Reading a nanobody interface on a ribonuclease H-like protein

The target is a small ribonuclease H-like protein of 14.7 kDa from bacteria; the chain shown may be one domain of a larger protein. Ribonuclease H enzymes are best known for cutting the RNA strand of RNA–DNA hybrids.

Target sequence: MTLTIHIDGAARGNPGPAAFAAVFLQDGQLLLEEKQFVGKTTNNVAEYLALLHALRRAAQMGARRLHIFSDSELLVRQMTGVYQVRDPKLRQLYEQAQELVRQFEEVRLTHVPRKQNRQADKLCNQALDEAERLGLTDHHPS

The binder is a nanobody, a single antibody domain of 112 residues that meets its target mostly through three loops, CDR1, CDR2 and CDR3. Its residues are numbered straight along the chain, not by an antibody scheme.

Starting binder sequence: EVQLVESGGGLVQAGGSLRLSCVASGIPLGDSLNAWYRQPPGNERDWVATILPRLTLYADSVKGRFTVSRDNAKNTLYLQMNSLEPEDTATYYCWDFFDQIWGQGTLVTVSS

Structure prediction before any mutation:
């Protein structure tokens, strides 16, 4: 089983309310769309959480080969070994992602412009909008 | 049947401690994203803490006082709450992302 997955992570603030999304396709057919508010963190952490989730869900679905698309240049360059991961929090997420990657026959991670990642970006914003509407954000007037 | 059951709530004086438990059945918690939320009386549900393997995130209002943890052998999520304040009064809910399920909640009341 081979999956194509579009991922996105977003935070509103640095740090701020954050969410991730993943869109799963097989042979161009949509199988699953997921979005999740994760709490207060940074955009880069949210991007890694999207990747970790995509890898875990894909394994649960029985996939053996993945092609993952991300609009995060940092995430793609770190995961493909072009950039070092110096931030301790990102390094722990990076190490988990590398462990999960080894469980598949093949994982390709490709950077795409945001315009080519619109559905994942849209789902991220929906998760953040829903969280704000439901009061799940740590928003306190002073 | 897949369910999450919270327990450990109750009445405690300000400055006290409680440990909440969330026992999962029908699913493994292991590699999932789990979270604690709370709903103060008459208010909307707030995020408290998120746990993944080797990562924890906390709301600013609880950082340093609350600790989330997970025991995979017991399939149980915990929330250790120390230095409790009256503003921590709420019904506390656990959440599992993989199966998109909530627990029924456990009430924590902190008296001044």
């Amino acid at each position: 089983m081979t999956l194509t997955i579009h991922i996105d992570g977003a935070a509103r603030g640095n740090p701020g309310p954050a969410a991730f999304a993943a869109v799963f396709l097989q042979d161009g057919q949509l199988l699953l769309e997921e979005k999740q508010f994760v709490g207060k963190t940074t955009n880069n952490v949210a991007e890694y959480l999207a990747l970790l989730h995509a890898l875990r869900r894909a394994a649960q679905m029985g996939a053996r080969r993945l092609h993952i698309f991300s609009d995060s240049e940092l995430l793609v360059r770190q995961m493909t070994g072009v950039y070092q991961v110096r931030d301790p929090k990102l390094r722990q997420l990076y190490e988990q992602a590398q462990e999960l990657v080894r469980q598949f026959e093949e994982v390709r991670l490709t950077h795409v412009p945001r315009k080519q990642n619109r559905q994942a970006d849209k789902l991220c914003n929906q998760a953040l909008d829903e969280a704000e509407r439901l009061g799940l954000t740590d928003h306190h007037p002073s | 049947e897949v369910q999450l059951v919270e327990s450990g709530g109750g009445l405690v004086q300000a400055g006290g401690s409680l440990r909440l438990s969330c026992v999962a059945s029908g699913i493994p918690l292991g590699d999932s994203l789990n979270a604690w939320y709370r709903q103060p009386p008459g208010n909307e549900r707030d995020w408290v803490a998120t746990i993944l393997p080797r990562l924890t995130l906390y709301a600013d209002s609880v950082k340093g006082r609350f600790t989330v943890s997970r025991d995979n052998a017991k399939n149980t999520l915990y929330l250790q709450m120390n230095s409790l304040e009256p503003e921590d009064t709420a019904t506390y809910y656990c959440w599992d992302f993989f199966d998109q399920i909530w627990g029924q909640g456990t009430l924590v009341t902190v008296s001044s």

The site on the target combines helix and strand. The helical part includes Leu49, Leu52, His53, Arg56, Arg57 and Gln60, together with Lys89, Gln92, Leu93, Gln96, Glu99 and Leu100. The strand part includes Phe20 and the stretch from Glu34 to Thr41. It is therefore a mixed surface, with greasy patches bordered by charged and polar groups.

In the starting model, the binder's CDR2 lay along the helices and reached the strand at Val38, its CDR3 placed Phe97 and Phe98 around target His53, and framework residue Trp47 rested against target Phe37, Gly39 and Lys40. Every structure here was modelled and every statement about binding is a computed prediction; nothing was measured in a laboratory. Each mutant below was made from the working design and compared with it.

1. The first swap was L52V, in CDR2. Were it adopted, the target was predicted to be held far more tightly, so it entered the working design. Leu52 had touched target Leu49, and Val52 touched the same residue. Nearby, binder Leu33 gained contact with target Val38 and Phe97 with Lys35, while Asp31 lost a backbone hydrogen bond to Arg56. These modest shifts do not explain so large a predicted gain.

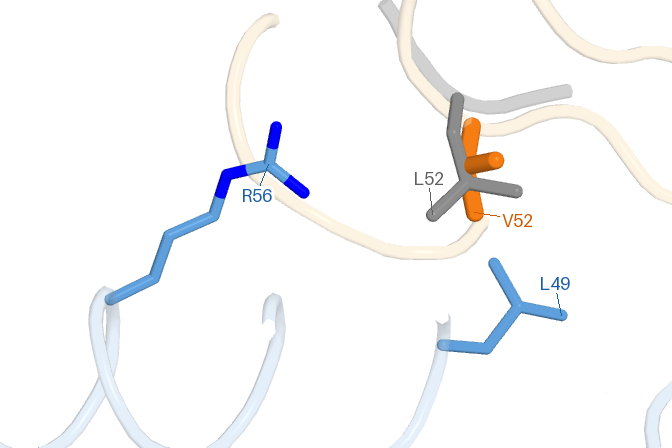
Close-up of L52V, with the old side chain in gray, the new one in orange, and target residues Leu49 and Arg56 in blue. Dashes in these pictures mark polar contacts in a single prediction; the text follows the consensus of the predictions, so the two can differ.

2. The next mutant paired L33Q in CDR1 with V52Y in CDR2. Here is what the pair did to the binder: it lowered predicted affinity by a large margin, and the working design stood. Leu33 had rested against target Gln36 and Val38; Gln33 made only glancing contact there and with Phe20. Tyr52 still met Leu49. Elsewhere, binder Trp95 lost its hydrogen bond to Gln36. A polar side chain probably suited the greasy surface of Val38 poorly, but the two swaps were never separated.

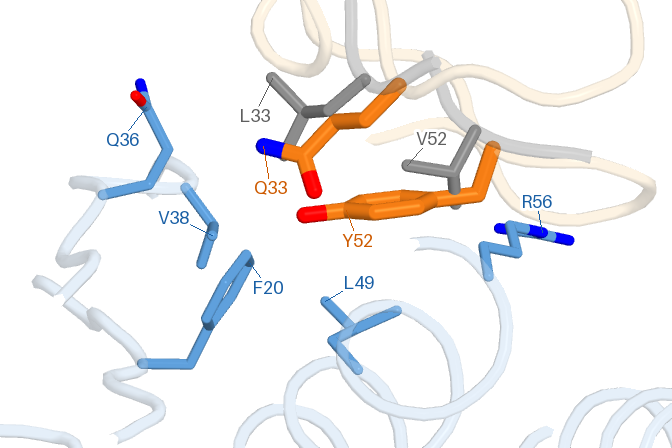
Close-up of L33Q and V52Y, with target residues Phe20, Gln36, Val38, Leu49 and Arg56.

3. The F98S mutant, in CDR3, was built from the working design. Toward the target it was predicted to be the weaker binder, and it was not kept. Phe98 had covered target His53, Arg56 and Arg57, with a backbone hydrogen bond to Arg57. Ser98 kept that backbone bond but lost the side-chain contacts. The likely reason is size: serine is too small to replace the surface that phenylalanine buried.

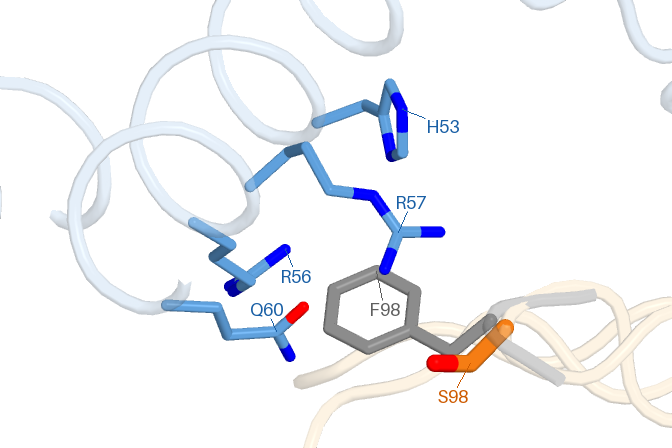
Close-up of F98S, with target residues His53, Arg56, Arg57 and Gln60.

4. Consider F98V, at the same CDR3 position. Relative to the working design, predicted affinity was lowered by a large margin, so the swap was dropped. Val98 only grazed target Arg57, and the backbone hydrogen bond to that residue was gone. Binder Leu55 also lost Leu49, and Leu33 and Leu57 both lost Val38. Valine is greasy but much smaller than phenylalanine, which may be why it could not hold this spot.

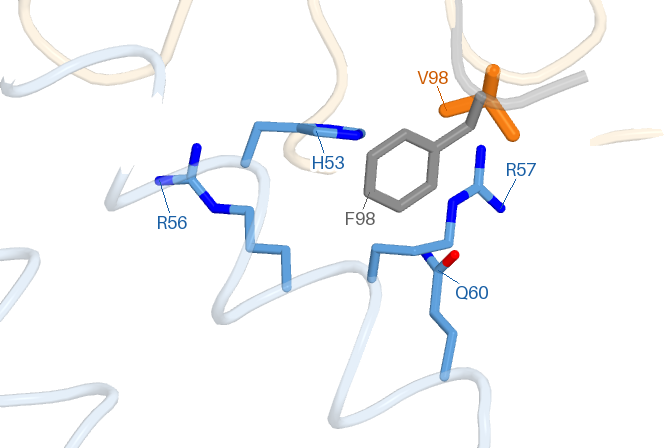
Close-up of F98V, with target residues His53, Arg56, Arg57 and Gln60.

5. This mutant joined L55T in CDR2 to F97Y in CDR3. What the pair did to predicted binding, relative to the working design, was reduce it greatly, and neither swap was carried forward. Leu55 had sat on target Leu49, Lys89 and Leu93, and Phe97 on Phe20, Glu34, Lys35, Gln36 and His53. The model gave no trustworthy placement for the mutant, so there are no new contacts to compare. Both swaps added a hydroxyl group to a greasy position, which may have cost something, but the blame cannot be divided.

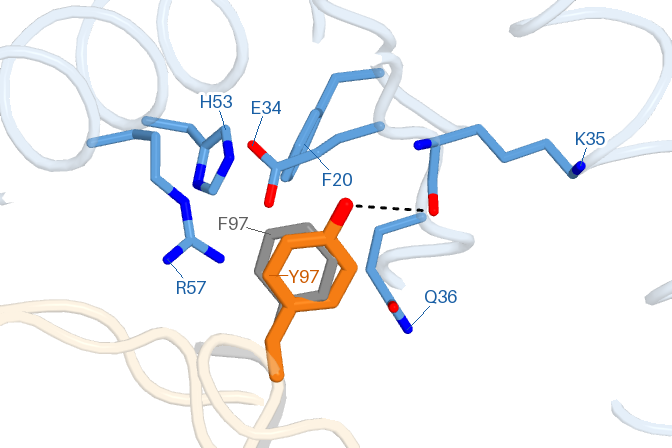
Close-up of F97Y, with target residues Phe20, Glu34, Lys35, Gln36, His53 and Arg57.

6. Next came L55Y in CDR2 with F98L in CDR3. Should the pair have been adopted, the target was predicted to be held about equally tightly; the working design was left as it was. Tyr55 gave up target Leu49 and Lys89, kept Leu93, and added Val45 and Gln92. Leu98 made only light contact with Arg57 and Gln60 and lost the backbone hydrogen bond. Binder Arg54 gained a backbone hydrogen bond to Gln92. The new contacts may have offset the lost ones, though the pair hides what each swap did alone.

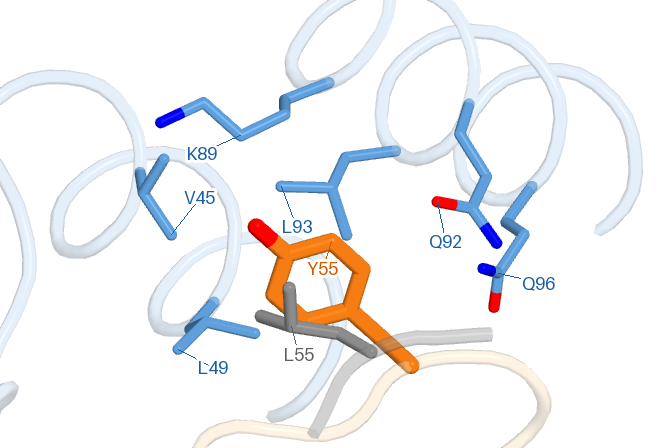
Close-up of L55Y, with target residues Val45, Leu49, Lys89, Gln92, Leu93 and Gln96.

7. T50P changed a residue at the start of CDR2. Here is what it did to this binder: it lowered predicted affinity by a large margin, and it was rejected. The side chain of Thr50 had made a hydrogen bond to the backbone of target Val38. Proline has no hydroxyl group with which to make that bond, a likely part of the loss. The mutant's pose was too uncertain to show what else changed.

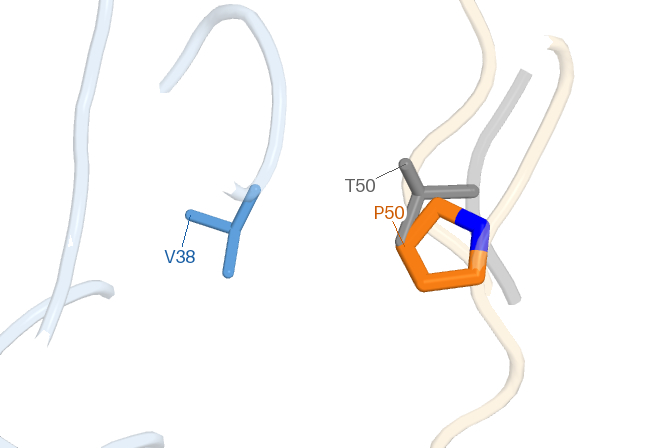
Close-up of T50P, with target residue Val38.

8. The mutant carrying L33N in CDR1 and R54I in CDR2 was built from the working design. Toward the target it was predicted to be much the weaker binder, and the working design did not change. Asn33 formed a hydrogen bond to target Gln36 but lost Val38. Ile54 touched Gln92, Leu93 and Gln96, where Arg54 had touched only Gln96. Around them, Pro53 lost its backbone hydrogen bond to Gln96, Leu55 lost Leu49, and Trp95 lost its hydrogen bond to Gln36. Placing a polar group near Val38 may again have been costly, but R54I could equally have contributed.

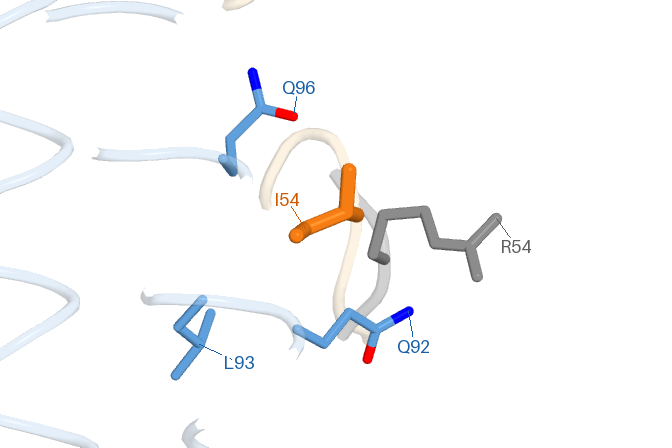
Close-up of R54I, with target residues Gln92, Leu93 and Gln96.

9. Consider P53E in CDR2 together with F97L in CDR3. Relative to the working design, predicted affinity was raised, and both swaps were carried forward. Pro53 had touched target Arg56 and made a backbone hydrogen bond to Gln96. Glu53 formed a salt bridge with Arg56 and touched Leu52 and Gln96. Leu97 kept Phe20, Gln36 and His53 but released Glu34 and Lys35. Binder Asp31 also gained a salt bridge with Arg56. Opposite charges meeting at Arg56 probably helped, though this mutant alone cannot apportion the gain.

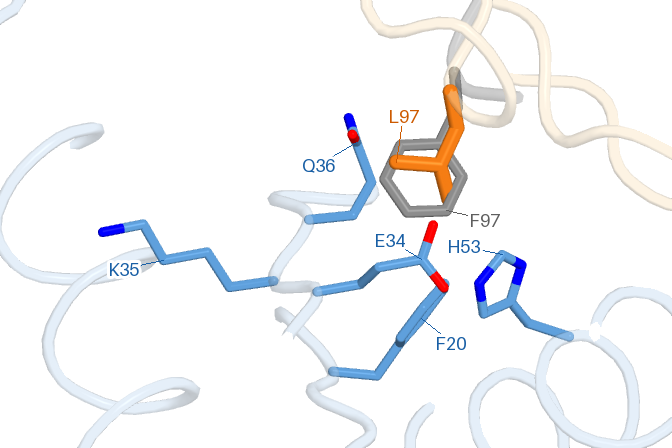
Close-up of F97L, with target residues Phe20, Glu34, Lys35, Gln36 and His53.

10. F98M returned to the tip of CDR3. What it did to predicted binding, relative to the working design, was essentially nothing, and it was not adopted. Met98 kept target Arg56, Arg57 and Gln60 and the backbone hydrogen bond to Arg57, losing only His53. Elsewhere, Asp31 lost its salt bridge with Arg56, while binder Gln100 gained a hydrogen bond to Glu34. Methionine is long and greasy, so it plausibly covered most of what phenylalanine had.

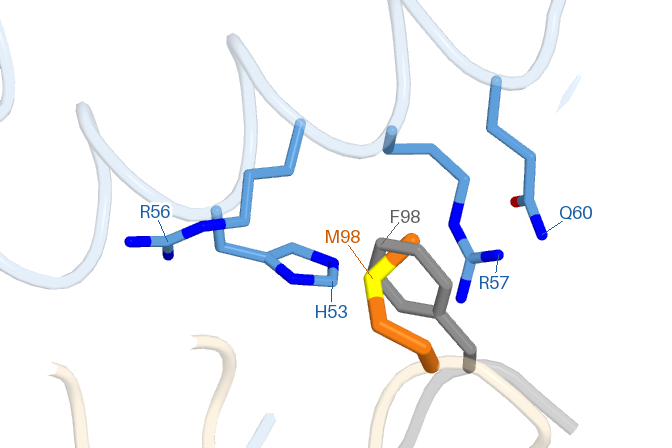
Close-up of F98M, with target residues His53, Arg56, Arg57 and Gln60.

11. D31E lengthened an acidic side chain in CDR1. Were it adopted, the target was predicted to be held about equally tightly, so the working design kept Asp31. Asp31 had touched target Arg56 and formed a salt bridge with it. Glu31 still touched Arg56, but the salt bridge was absent from the model. The retained negative charge beside a positive residue may explain why little changed.

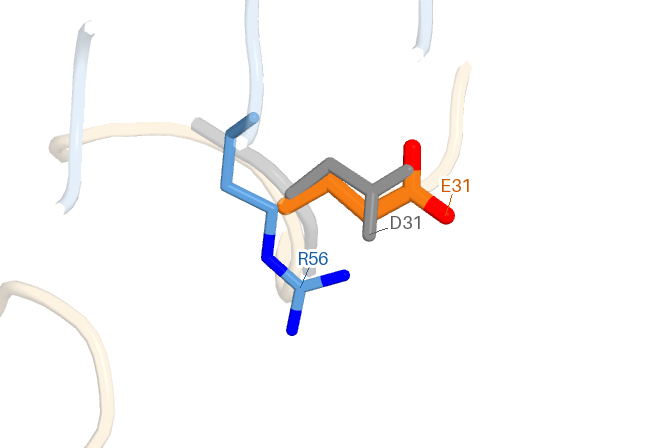
Close-up of D31E, with target residue Arg56.

12. E53V put a greasy side chain in CDR2 where an acid had been. Here is what it did to this binder: it lowered predicted affinity, and it was set aside. Glu53 had bridged to target Arg56 and touched Leu52 and Gln96; Val53 touched only Gln96. Binder Asp31 lost its salt bridge with Arg56 as well, and Leu33 lost Phe20 and Gln36. Valine carries no charge to pair with Arg56, the likeliest reason for the loss.

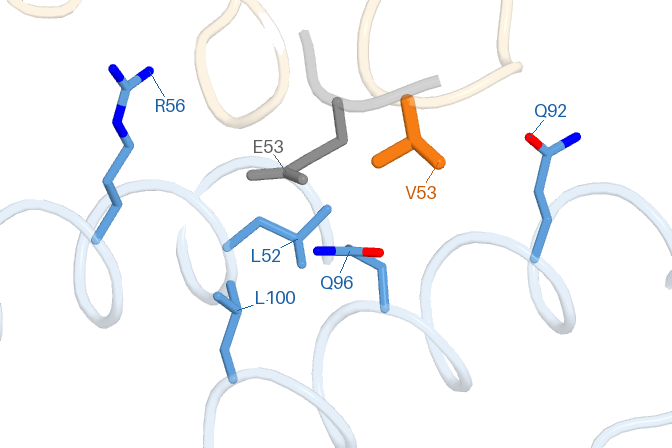
Close-up of E53V, with target residues Leu52, Arg56, Gln92, Gln96 and Leu100.

13. The E53T mutant was built from the same working design. Toward the target it was predicted to be the weaker binder, and Glu53 stayed. Thr53, like valine, kept only target Gln96, and the salt bridges from positions 53 and 31 to Arg56 were both missing. Leu55 gained a backbone hydrogen bond to Gln92, and Arg54 gained contact with that residue. Threonine is polar but uncharged, which suggests that polarity alone did not replace the acid.

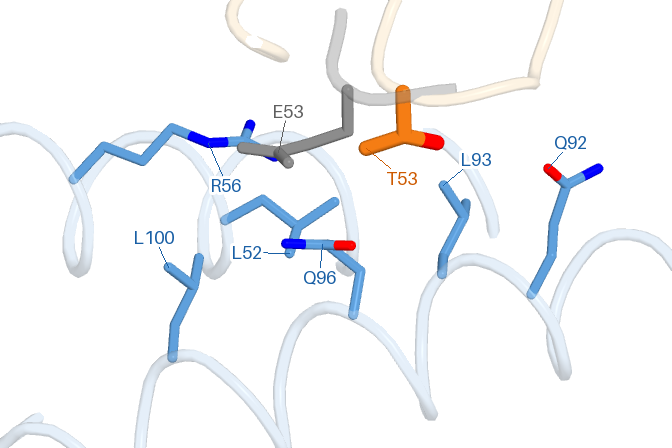
Close-up of E53T, with target residues Leu52, Arg56, Gln92, Leu93, Gln96 and Leu100.

14. Consider D31Y, in CDR1. Relative to the working design, predicted affinity was lowered by a large margin, and the swap was refused. Tyr31 still touched target Arg56 and gained a backbone hydrogen bond to it, but the salt bridge was gone. Leu33 exchanged Phe20 for Val38, and Glu53 lost Leu52. Losing the negative charge beside Arg56 probably mattered, since the bulkier tyrosine did not lack contact there.

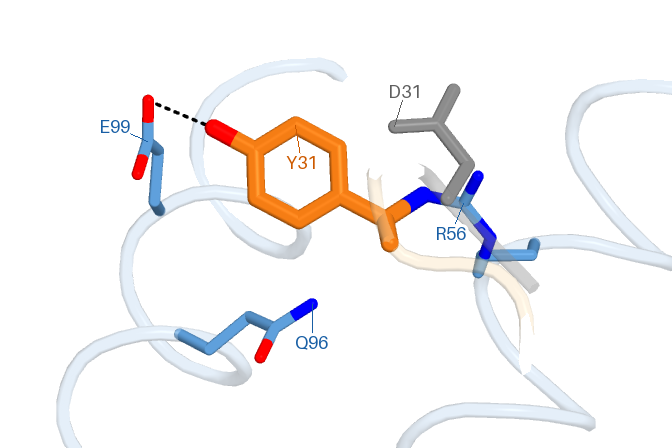
Close-up of D31Y, with the old binder laid onto the new pose and target residues Arg56, Gln96 and Glu99.

15. L55I reshaped a greasy side chain in CDR2. What it did to predicted binding, relative to the working design, was improve it, and Ile55 was carried forward. Leu55 had touched target Leu49, Lys89 and Leu93. Ile55 kept Leu49 and Leu93, released Lys89, and added Gln92 and Gln96. Beside it, binder Arg54 gained a salt bridge with Glu99. Isoleucine is as greasy as leucine but branches differently, which may have let it fit this patch of helix better.

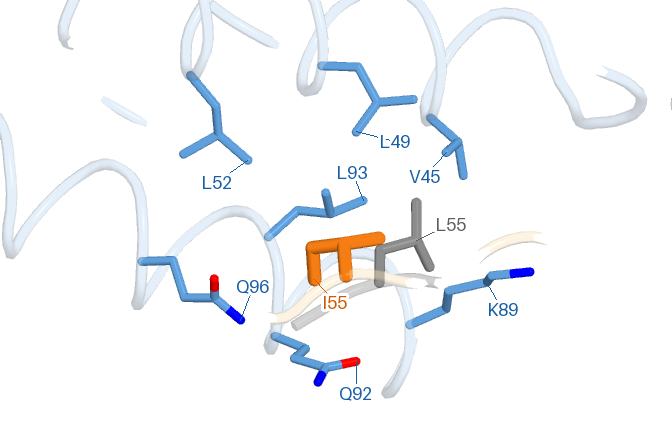
Close-up of L55I, with target residues Val45, Leu49, Leu52, Lys89, Gln92, Leu93 and Gln96.

16. The next mutant combined T50Q and E53K, both in CDR2. Should the pair have been adopted, the target was predicted to be held far more weakly, so both were discarded. Thr50 had bonded through its side chain to the backbone of target Val38, and Glu53 had touched Leu52, Arg56 and Leu100 while bridging to Arg56. No dependable pose came out for the mutant. Lysine would set a positive charge near the positive Arg56, a probable source of repulsion, but T50Q may share the blame.

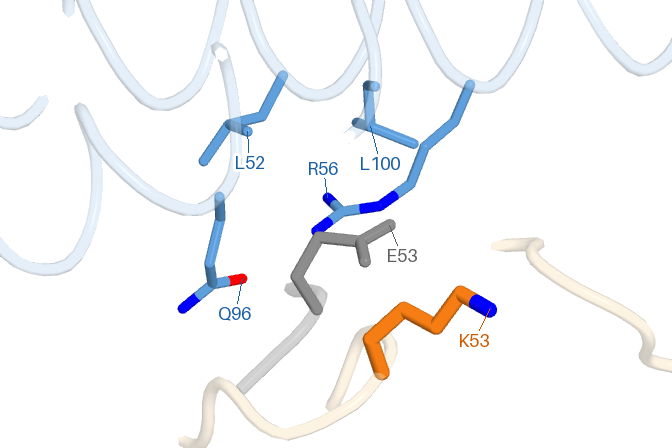
Close-up of E53K, with target residues Leu52, Arg56, Gln96 and Leu100.

17. L97R placed a charged side chain in CDR3. Here is what it did to this binder: it lowered predicted affinity by a large margin, and Leu97 remained. Leu97 had nestled against target Phe20, Gln36 and His53. The arginine mutant had no reliable modelled pose, so its contacts cannot be described. A long, charged side chain was probably a poor replacement for a greasy one beside Phe20.

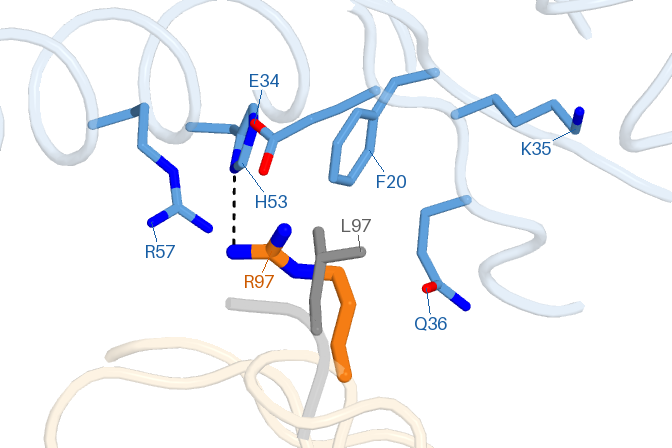
Close-up of L97R, with target residues Phe20, Glu34, Lys35, Gln36, His53 and Arg57.

18. The mutant with R54D in CDR2 and F98L in CDR3 was built from the working design. Toward the target it was predicted to be much the weaker binder, and neither swap was kept. Arg54 had touched target Gln96, made a backbone hydrogen bond to it, and bridged to Glu99. Asp54 turned to Gln92 instead, with a hydrogen bond. Leu98 lost His53 but kept Arg56, Arg57, Gln60 and the backbone hydrogen bond to Arg57. Asp31 lost its salt bridge with Arg56. Reversing the charge near Glu99 is the likelier problem, though the pair leaves this unproven.

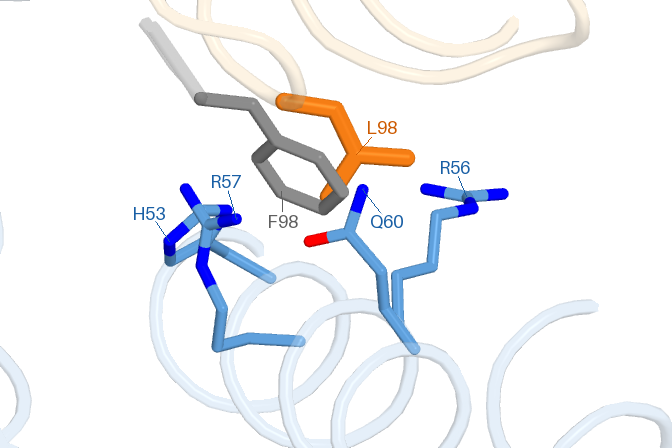
Close-up of F98L, with target residues His53, Arg56, Arg57 and Gln60.

The best design overall was therefore the working design left by L55I. It carried L52V, P53E, L55I and F97L, and was predicted to bind far more tightly than the starting binder.

Final binder sequence: EVQLVESGGGLVQAGGSLRLSCVASGIPLGDSLNAWYRQPPGNERDWVATIVERITLYADSVKGRFTVSRDNAKNTLYLQMNSLEPEDTATYYCWDLFDQIWGQGTLVTVSS

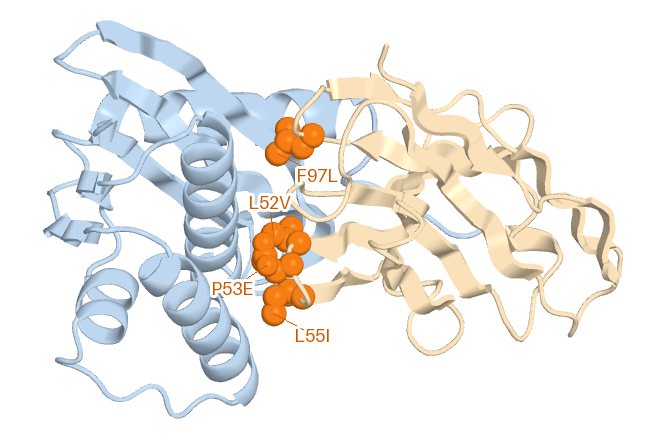
The whole final complex, with the target in pale blue, the binder in pale orange, and the side chains that differ from the start as orange spheres.

What does this target want from a binder? The predictions favor a greasy core with charges matched around it. In CDR2, position 55 faces target Leu49 and Leu93 and favors an aliphatic side chain, with isoleucine ahead of leucine. Position 52 favored valine over leucine, for reasons the contacts leave open. In CDR3, position 97 meets Phe20, Gln36 and His53; leucine served well there and arginine very poorly. Position 98 favors a long, greasy side chain such as phenylalanine or methionine over serine or valine, while leucine was tried only in company and remains unsettled.

Around target Arg56, the predictions favor acids. Glutamate at position 53 outdid valine and threonine, and at position 31 aspartate and glutamate were about equal while tyrosine was much worse. Arginine at position 54 can pair with Glu99, and both mutants that replaced it fell sharply, but each carried a second swap. Threonine at position 50 is best left in place for its bond to the backbone of Val38: proline there was predicted to be very harmful, and glutamine failed alongside another change. Leucine at position 33 also looks worth keeping, since both polar replacements came in much weaker mutants, again never alone.

What to avoid, then, is an uncharged or positive side chain facing Arg56, a charged one beside Phe20, and a short one at position 98. Whether the final design binds at all remains a question for experiment.